Mutating a minibinder against S-adenosylmethionine decarboxylase

The target was the proenzyme of S-adenosylmethionine decarboxylase, an enzyme of polyamine synthesis. The site lay mostly across its β-strands, which presented a mixture of aliphatic, aromatic and charged side chains to a 69-residue minibinder with two helices joined by a loop.

Target sequence: MTNALGRHVLLEFYGCPPETLTSTDYVEDVLVGAARVSNAHIVNHLFHQFLPYGVSGVVVIEESHYTIHTWPEHGYAAIDLFTCSDDVDVEVAIQYLKDHFKPSKIEKVEVDRGVNFKLEAV

Starting binder sequence: GLSEEERLEELMRRNFELRDEAYREARREGPVNSPEFQAGMRRYMRRFDEGLEEIVAALRRRAAARRAS

Here is the predicted structure of the unmutated complex.
Amino acid sequence: MTNALGRHVLLEFYGCPPETLTSTDYVEDVLVGAARVSNAHIVNHLFHQFLPYGVSGVVVIEESHYTIHTWPEHGYAAIDLFTCSDDVDVEVAIQYLKDHFKPSKIEKVEVDRGVNFKLEAV
Amino acid sequence: GLSEEERLEELMRRNFELRDEAYREARREGPVNSPEFQAGMRRYMRRFDEGLEEIVAALRRRAAARRAS
């Protein structure tokens, strides 16, 4: 049994303007911004441009991490928001990401992590 | 061998590949957000987490080292 309860939200952003997904600096600014507005405390981050022109990034927060991978040629971003803290407002982060990557269609999946520990008795 | 930066880059790429595989596999089991999809995602997320854990640990170590210097 893991000792942390967490909330893990997976976002599939479709129809993003390619220019919002191409620049490593912009993608970093947006994901870092999402962490800040959601009340997450950033520990470190790493962003890398891979060929031909997608971006991958991780923002490590005290409460866990946010990740992103982009495919500008498809207008697609795969985003993971994982946190173990109720103080982090994931819905604010999601809205910030929507405002700055401007998807025309979103799939949002919340995957429960450890929320069903309550009945593992002797 | 690979520099630390090259290794972290490879782990980031591999992590997304695992996520993409998990998402596609779960989609084959049911529509997004169906019970079957959710169960599929839980089964696959464990593989995904293993790859990301190394990246996150490395980044936490770097932050700690900077504070100590």
């Amino acid at each position: 049994m893991t000792n942390a309860l967490g909330r893990h939200v997976l976002l599939e952003f479709y129809g993003c303007p390619p220019e919002t997904l191409t620049s490593t600096d912009y993608v970093e600014d947006v994901l870092v911004g999402a962490a800040r507005v959601s009340n997450a405390h950033i520990v470190n981050h790493l962003f890398h441009q891979f060929l031909p022109y997608g971006v991958s990034g991780v923002v490590v927060i005290e409460e866990s991490h946010y990740t992103i991978h982009t495919w500008p040629e498809h207008g697609y971003a795969a985003i993971d928001l994982f946190t173990c803290s109720d103080d982090v407002d994931v819905e604010v982060a999601i809205q910030y990401l929507k405002d700055h990557f401007k998807p025309s269609k979103i799939e949002k999946v919340e995957v429960d992590r450890g929320v069903n520990f309550k009945l593992e008795a002797v | 061998g690979l520099s630390e930066e090259e290794r972290l880059e490879e782990l980031m790429r591999r992590n997304f590949e695992l996520r993409d595989e998990a998402y596609r596999e779960a989609r084959r089991e049911g529509p997004v957000n169906s019970p079957e999809f959710q169960a599929g995602m839980r089964r696959y997320m464990r593989r995904f987490d293993e790859g990301l854990e190394e990246i996150v640990a490395a980044l936490r170590r770097r932050a700690a080292a900077r504070r100590a210097s």

All structures and effects on binding were computed, not measured.

In the first mutant, what M45F did to predicted binding was weaken it. Met45, in the binder's second helix, had rested against target His8. Phenylalanine met target Val111 and Arg113 instead, and the binder shifted, its first helix losing a hydrogen bond to target His48. The rigid ring probably could not fit where the flexible methionine had.

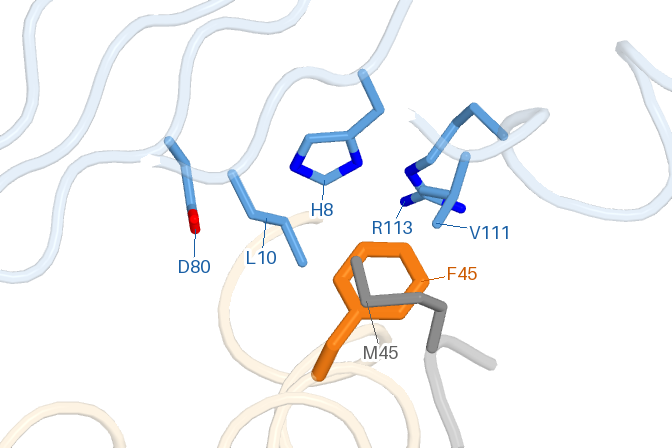
M45F, with the old side chain in gray, the new one in orange, and target residues including His8, Val111 and Arg113 in blue. In every panel, a dashed line is a polar contact in that particular model; the discussion ignores those that don't recur across predictions.

The F16S and V32H double mutant looked like a worse binder than the starting design in the prediction. Phe16 of the binder's first helix had lain against target His69, Trp71 and Ala78, and Val32 of its loop against target Val109. Neither replacement kept a steady contact. Lost hydrophobic packing was a likely cause, although the cost could not be divided between the mutations.

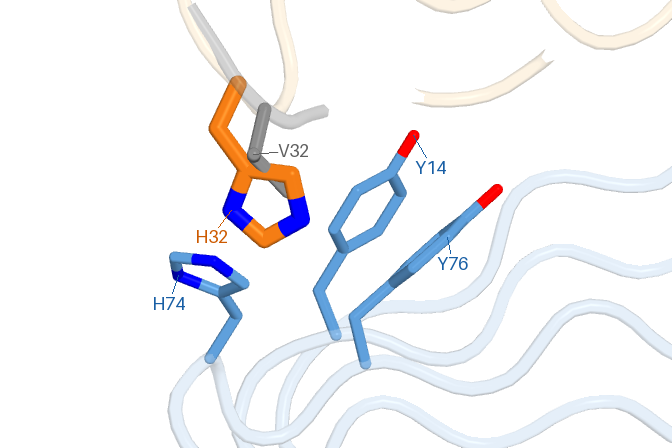
V32H, with the old binder laid onto the new pose and target Tyr14, His74 and Tyr76 drawn.

M12F pushed predicted binding sharply downward. Met12 in the binder's first helix had fitted against target Leu46, Ser56 and Gly57, and phenylalanine added target Phe50 and Val58. However, the end of the second helix lost contacts with target Val43 and Asn44, suggesting that the extra bulk kept it from seating properly.

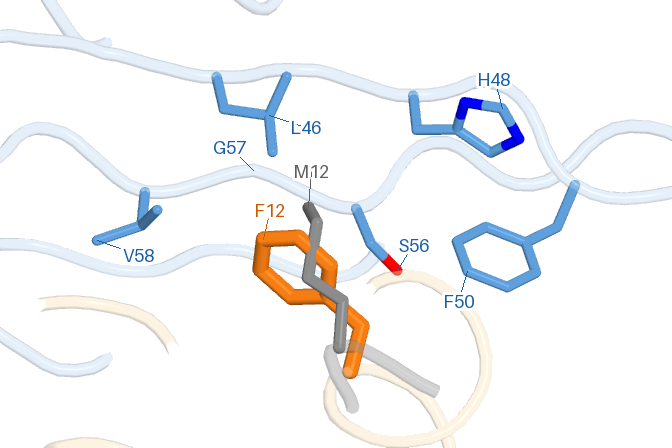
M12F among target Leu46, Phe50, Ser56, Gly57 and Val58.

With M12F and N33A together, the modelled association seemed to deteriorate greatly. Asn33 in the binder's loop had formed a hydrogen bond to the backbone of target Lys108. This mutant could not be placed reliably on the target, so its contacts offered no explanation, though M12F had already been damaging alone.

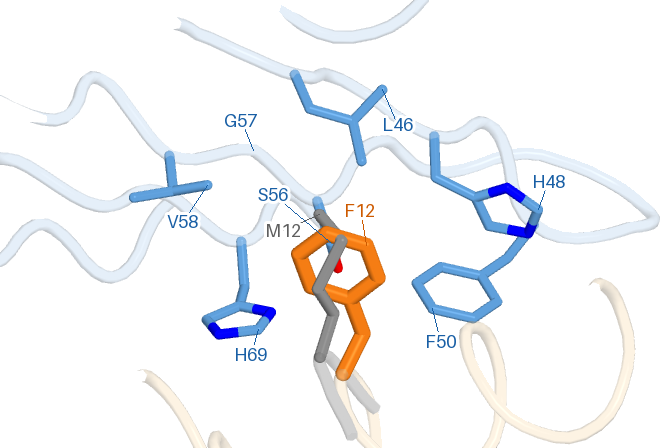
M12F in the double mutant, with target Leu46, Phe50, Ser56 and Gly57.

L59M weakened computed binding to the target. Leu59, late in the binder's second helix, had nestled among target Asn44, Leu46, Val58 and Val60. Methionine kept these neighbours and the backbone hydrogen bond to Asn44, and also reached target His45. The contacts did not explain the loss, although branched leucine may have fitted more snugly.

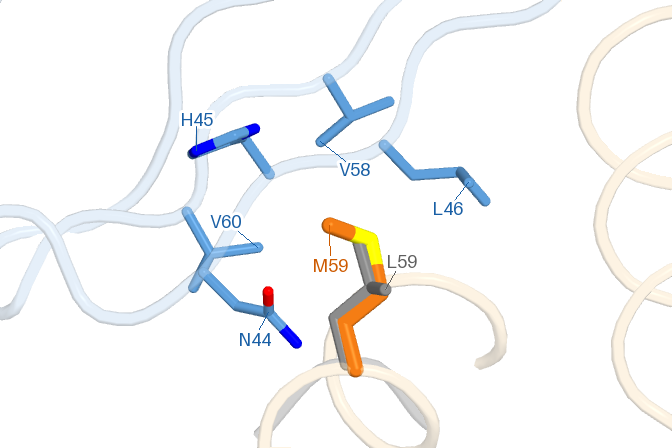
L59M beside target Asn44, His45, Leu46, Val58 and Val60.

E9I improved predicted binding and was carried forward, giving a new best design so far. Glu9 in the binder's first helix had leaned on target His48 and formed a hydrogen bond with it. Isoleucine gave up the bond but lay against both His48 and nearby Phe50. Covering these target rings with a nonpolar side chain was apparently worth more than the polar interaction.

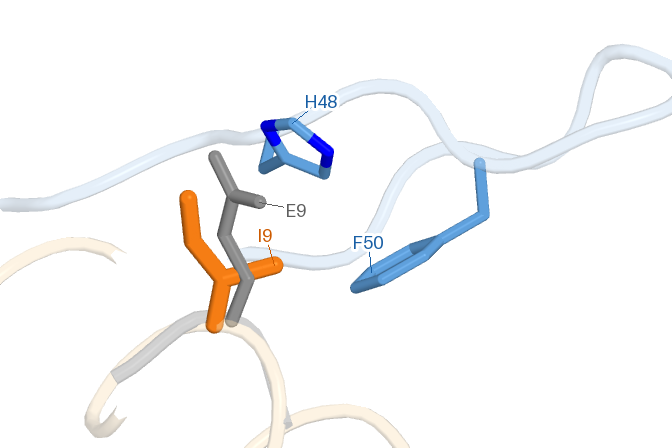
E9I beside target His48 and Phe50.

What Q38K and L52Q together did to predicted binding was leave it about as it was, and neither was kept. In the binder's second helix, Lys38 retained glutamine's hydrogen bond to the backbone of target Glu110 but lost target Val111 and Asp112. Binder Leu52 had pressed against target His65, Thr67 and Phe82, which the more polar glutamine only grazed. Either these losses mattered little, or gains elsewhere, such as binder Phe16 meeting target Trp71, offset them.

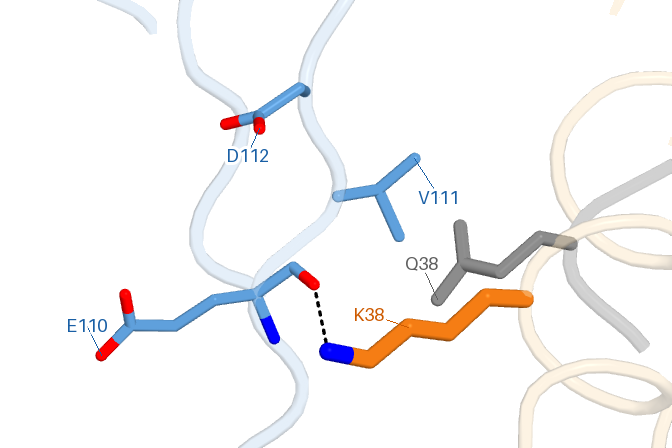
Q38K beside target Glu110, Val111 and Asp112.

The R19Y mutant looked, by computation, like a worse binder than the best design so far. Arg19 in the binder's first helix had formed salt bridges with target Glu12 and Asp80 and hydrogen bonds to the target backbone at Leu11 and Ile79. Tyrosine lay against target His69 and Trp71 instead, and the binder moved. A neutral ring presumably could not replace a positive charge between the carboxylates.

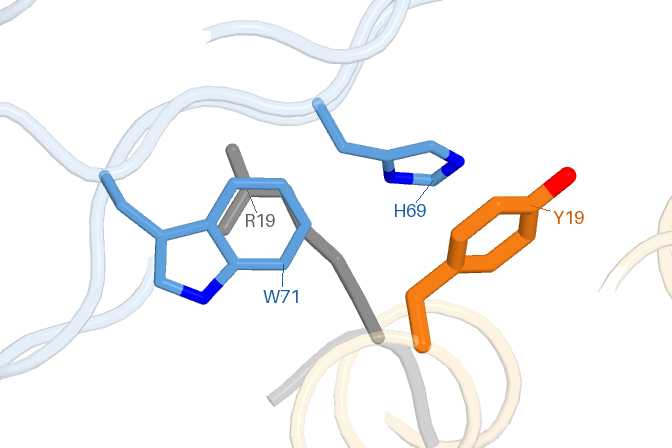
R19Y near target His69 and Trp71, with the old binder laid onto the new pose.

R60L drove predicted binding far downward. Arg60 in the binder's second helix had lain along target Val60 while forming hydrogen bonds to the target backbone at Ile61 and Ser64. Leucine touched target Val43 and Val60, but its side chain had no donor for those bonds, which probably accounted for much of the loss.

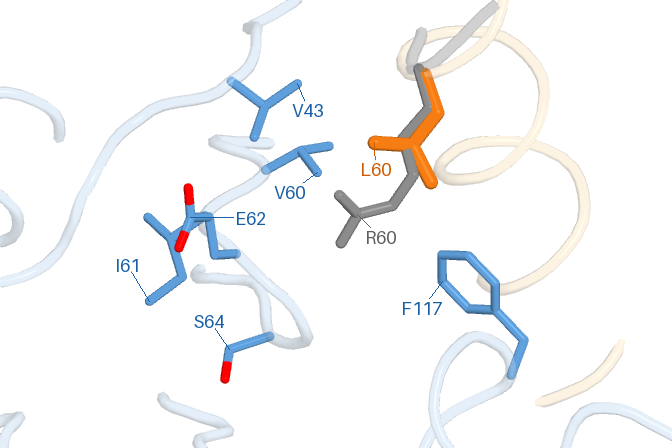
R60L with target Val43, Val60, Ile61 and Ser64.

With R66N, the modelled association seemed to hold, and the mutation was not adopted. Arg66, near the binder's C terminus, had made a hydrogen bond to target Asn44, whereas asparagine found no lasting partner. A bond at the edge of the interface, where water competes, apparently contributed little.

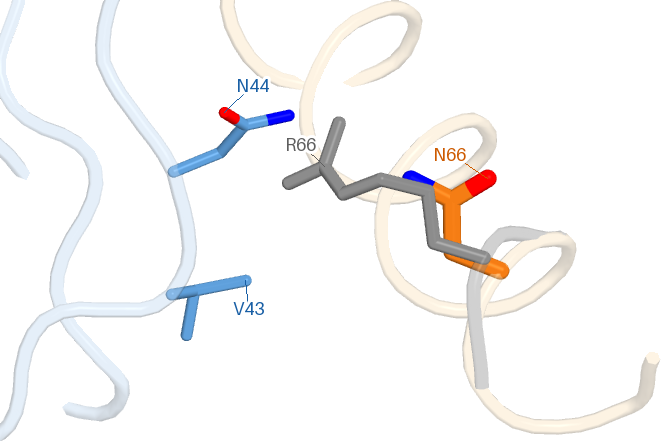
R66N near target Val43 and Asn44.

D20P and Q38K together strengthened predicted binding to the target, and both joined E9I in the best design so far. Asp20 in the binder's first helix had lacked a steady contact, but proline sat against target Trp71 and Tyr76. Binder Lys38 kept the bond to the backbone of target Glu110 and touched target Val109. Proline usually strains a helix, yet its nonpolar ring can pack well on aromatic ones. That was a plausible source of the gain, although neither mutation was tested alone.

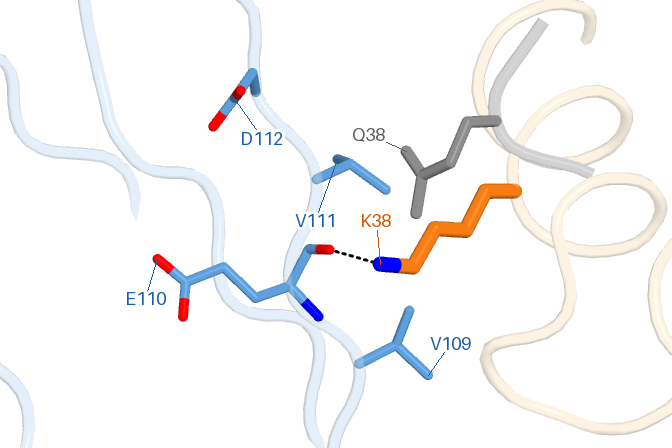
Q38K with target Val109, Glu110, Val111 and Asp112.

R62Q had no appreciable effect on computed binding and was set aside. At this position in the binder's second helix, arginine and glutamine alike only brushed target Asn44, so there was probably little to gain or lose.

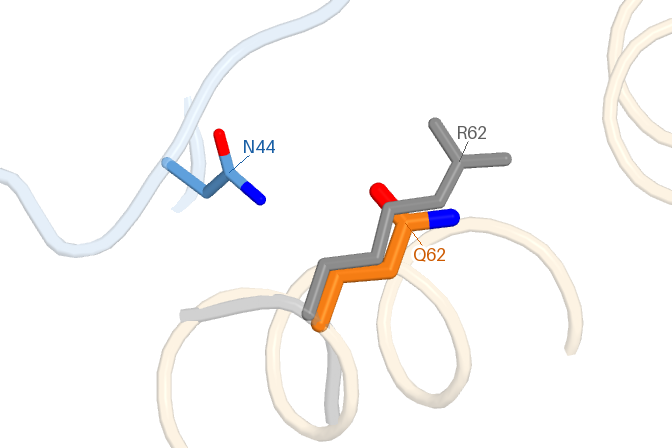
R62Q near target Asn44.

What R19W did to predicted binding was weaken it severely. The binder's new tryptophan lay against target Leu10 and Ala78 and formed hydrogen bonds with target Glu12 and Tyr76, but arginine's salt bridges to Glu12 and Asp80 were gone. As with tyrosine, the result suggested that this acidic patch of the target favored a positive charge over aromatic bulk.

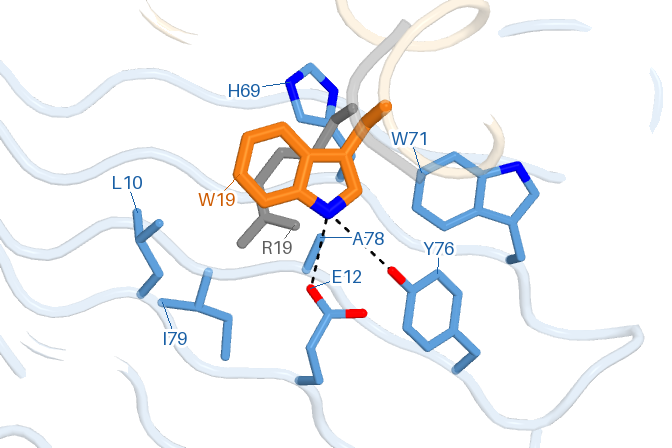
R19W among target Leu10, Glu12, Tyr76 and Ala78.

The M41L mutant looked like a better binder in the prediction and became the best design so far. Met41 in the binder's second helix had scarcely reached target Leu10, whereas leucine settled against it. Binder Met12 also gained contact with target Phe50, and binder Leu52 with target Phe82. The branched side chain may have helped both helices sit on the sheet.

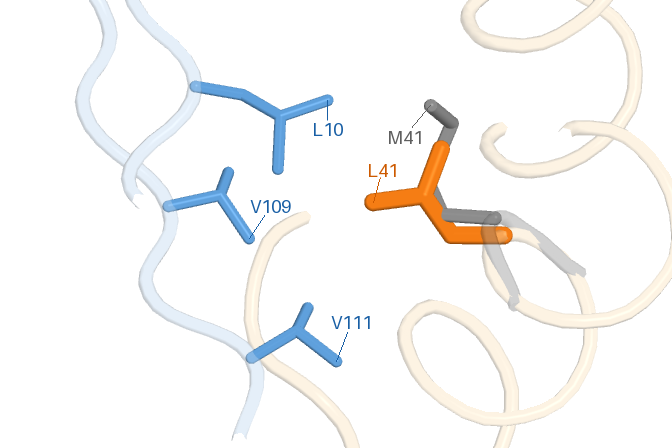
M41L with target Leu10, Val109 and Val111.

Y23H and L41M together pushed predicted binding downward. In the binder's first helix, His23 preserved tyrosine's contact with target Glu12 and its hydrogen bond to target Glu107. Binder Met41 still touched target Leu10, but the contacts gained elsewhere with leucine disappeared. Reversing a favorable mutation probably contributed, while histidine's share remained uncertain.

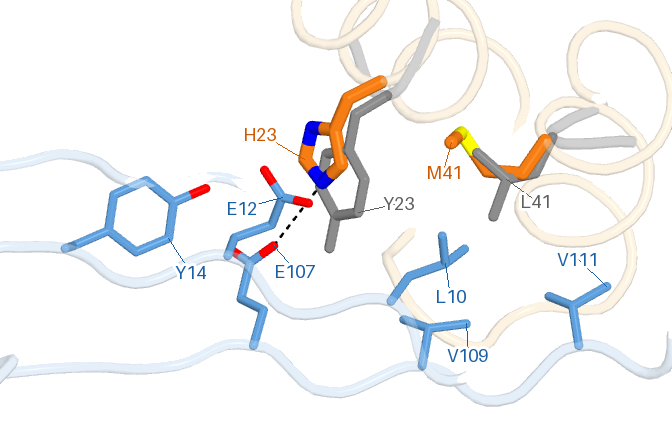
Y23H and L41M with target Leu10, Glu12, Glu107 and Val109.

With Y23L and L52M, the modelled association seemed to deteriorate. Binder Leu23 touched target Leu10 in place of Glu12 and, lacking a hydroxyl, lost the hydrogen bond to target Glu107. Binder Met52 kept target Val58, His65 and Thr67 but lost Phe82. Either change could have been responsible, and a new salt bridge from binder Arg27 to target Glu107 evidently did not compensate.

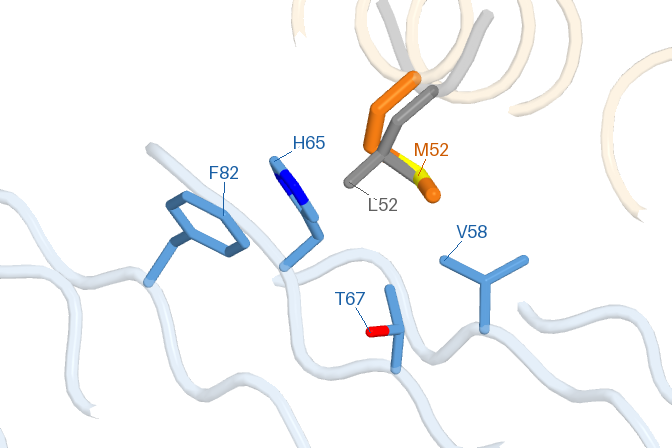
L52M among target Val58, His65, Thr67 and Phe82.

R13K left predicted binding to the target essentially unchanged and was not kept. Arginine and lysine both reached from the binder's first helix to target Phe50, suggesting that either long, positively charged side chain could cover the ring.

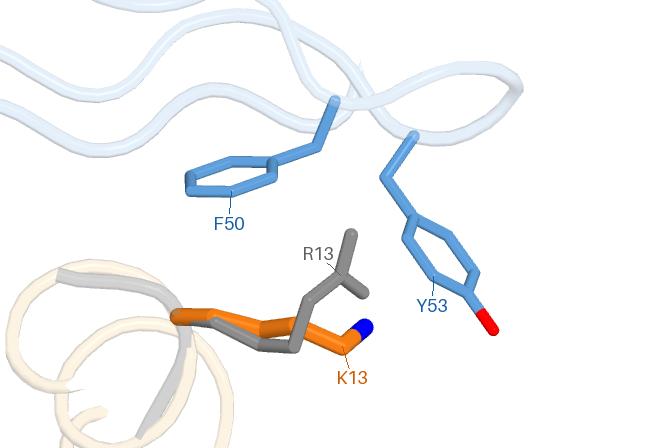
R13K near target Phe50 and Tyr53.

The best design overall carried E9I, D20P, Q38K and M41L. It was predicted to bind far better than the starting design, and its interface was modelled with confidence.

Final binder sequence: GLSEEERLIELMRRNFELRPEAYREARREGPVNSPEFKAGLRRYMRRFDEGLEEIVAALRRRAAARRAS

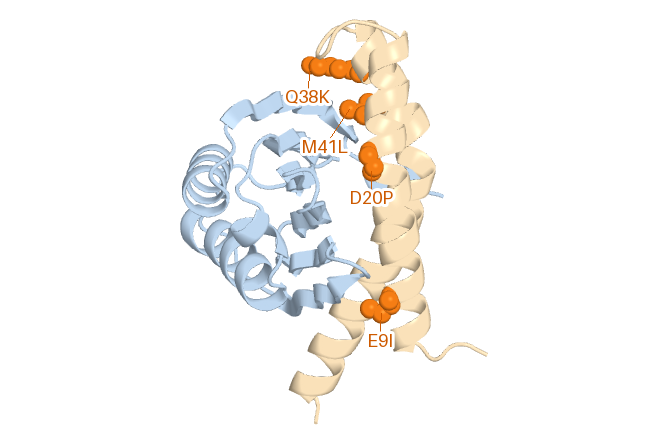
The final complex, with the target in pale blue, the binder in pale orange and the side chains that differ from the start as orange spheres.

Taken together, the predictions favored nonpolar side chains fitted to the target's sheet. In the binder's first helix, these were Ile9 against target His48 and Phe50, Met12 over target Ser56 and Gly57, and, on the evidence of double mutants only, Phe16 and Pro20 beside target Trp71. In the second helix, leucine was preferred to methionine at position 41, against target Leu10, and at position 59, against target Leu46, Val58 and Val60.

Among polar groups, the predictions favored binder Arg19 at target Glu12 and Asp80, binder Arg60 bonded to the target backbone, and possibly binder Tyr23 at target Glu107. Binder positions 13, 62 and 66 tolerated the polar replacements tried. The changes to avoid were phenylalanine at binder positions 12 and 45 and the exchange of Arg19 or Arg60 for a hydrophobic side chain, even one that made new contacts.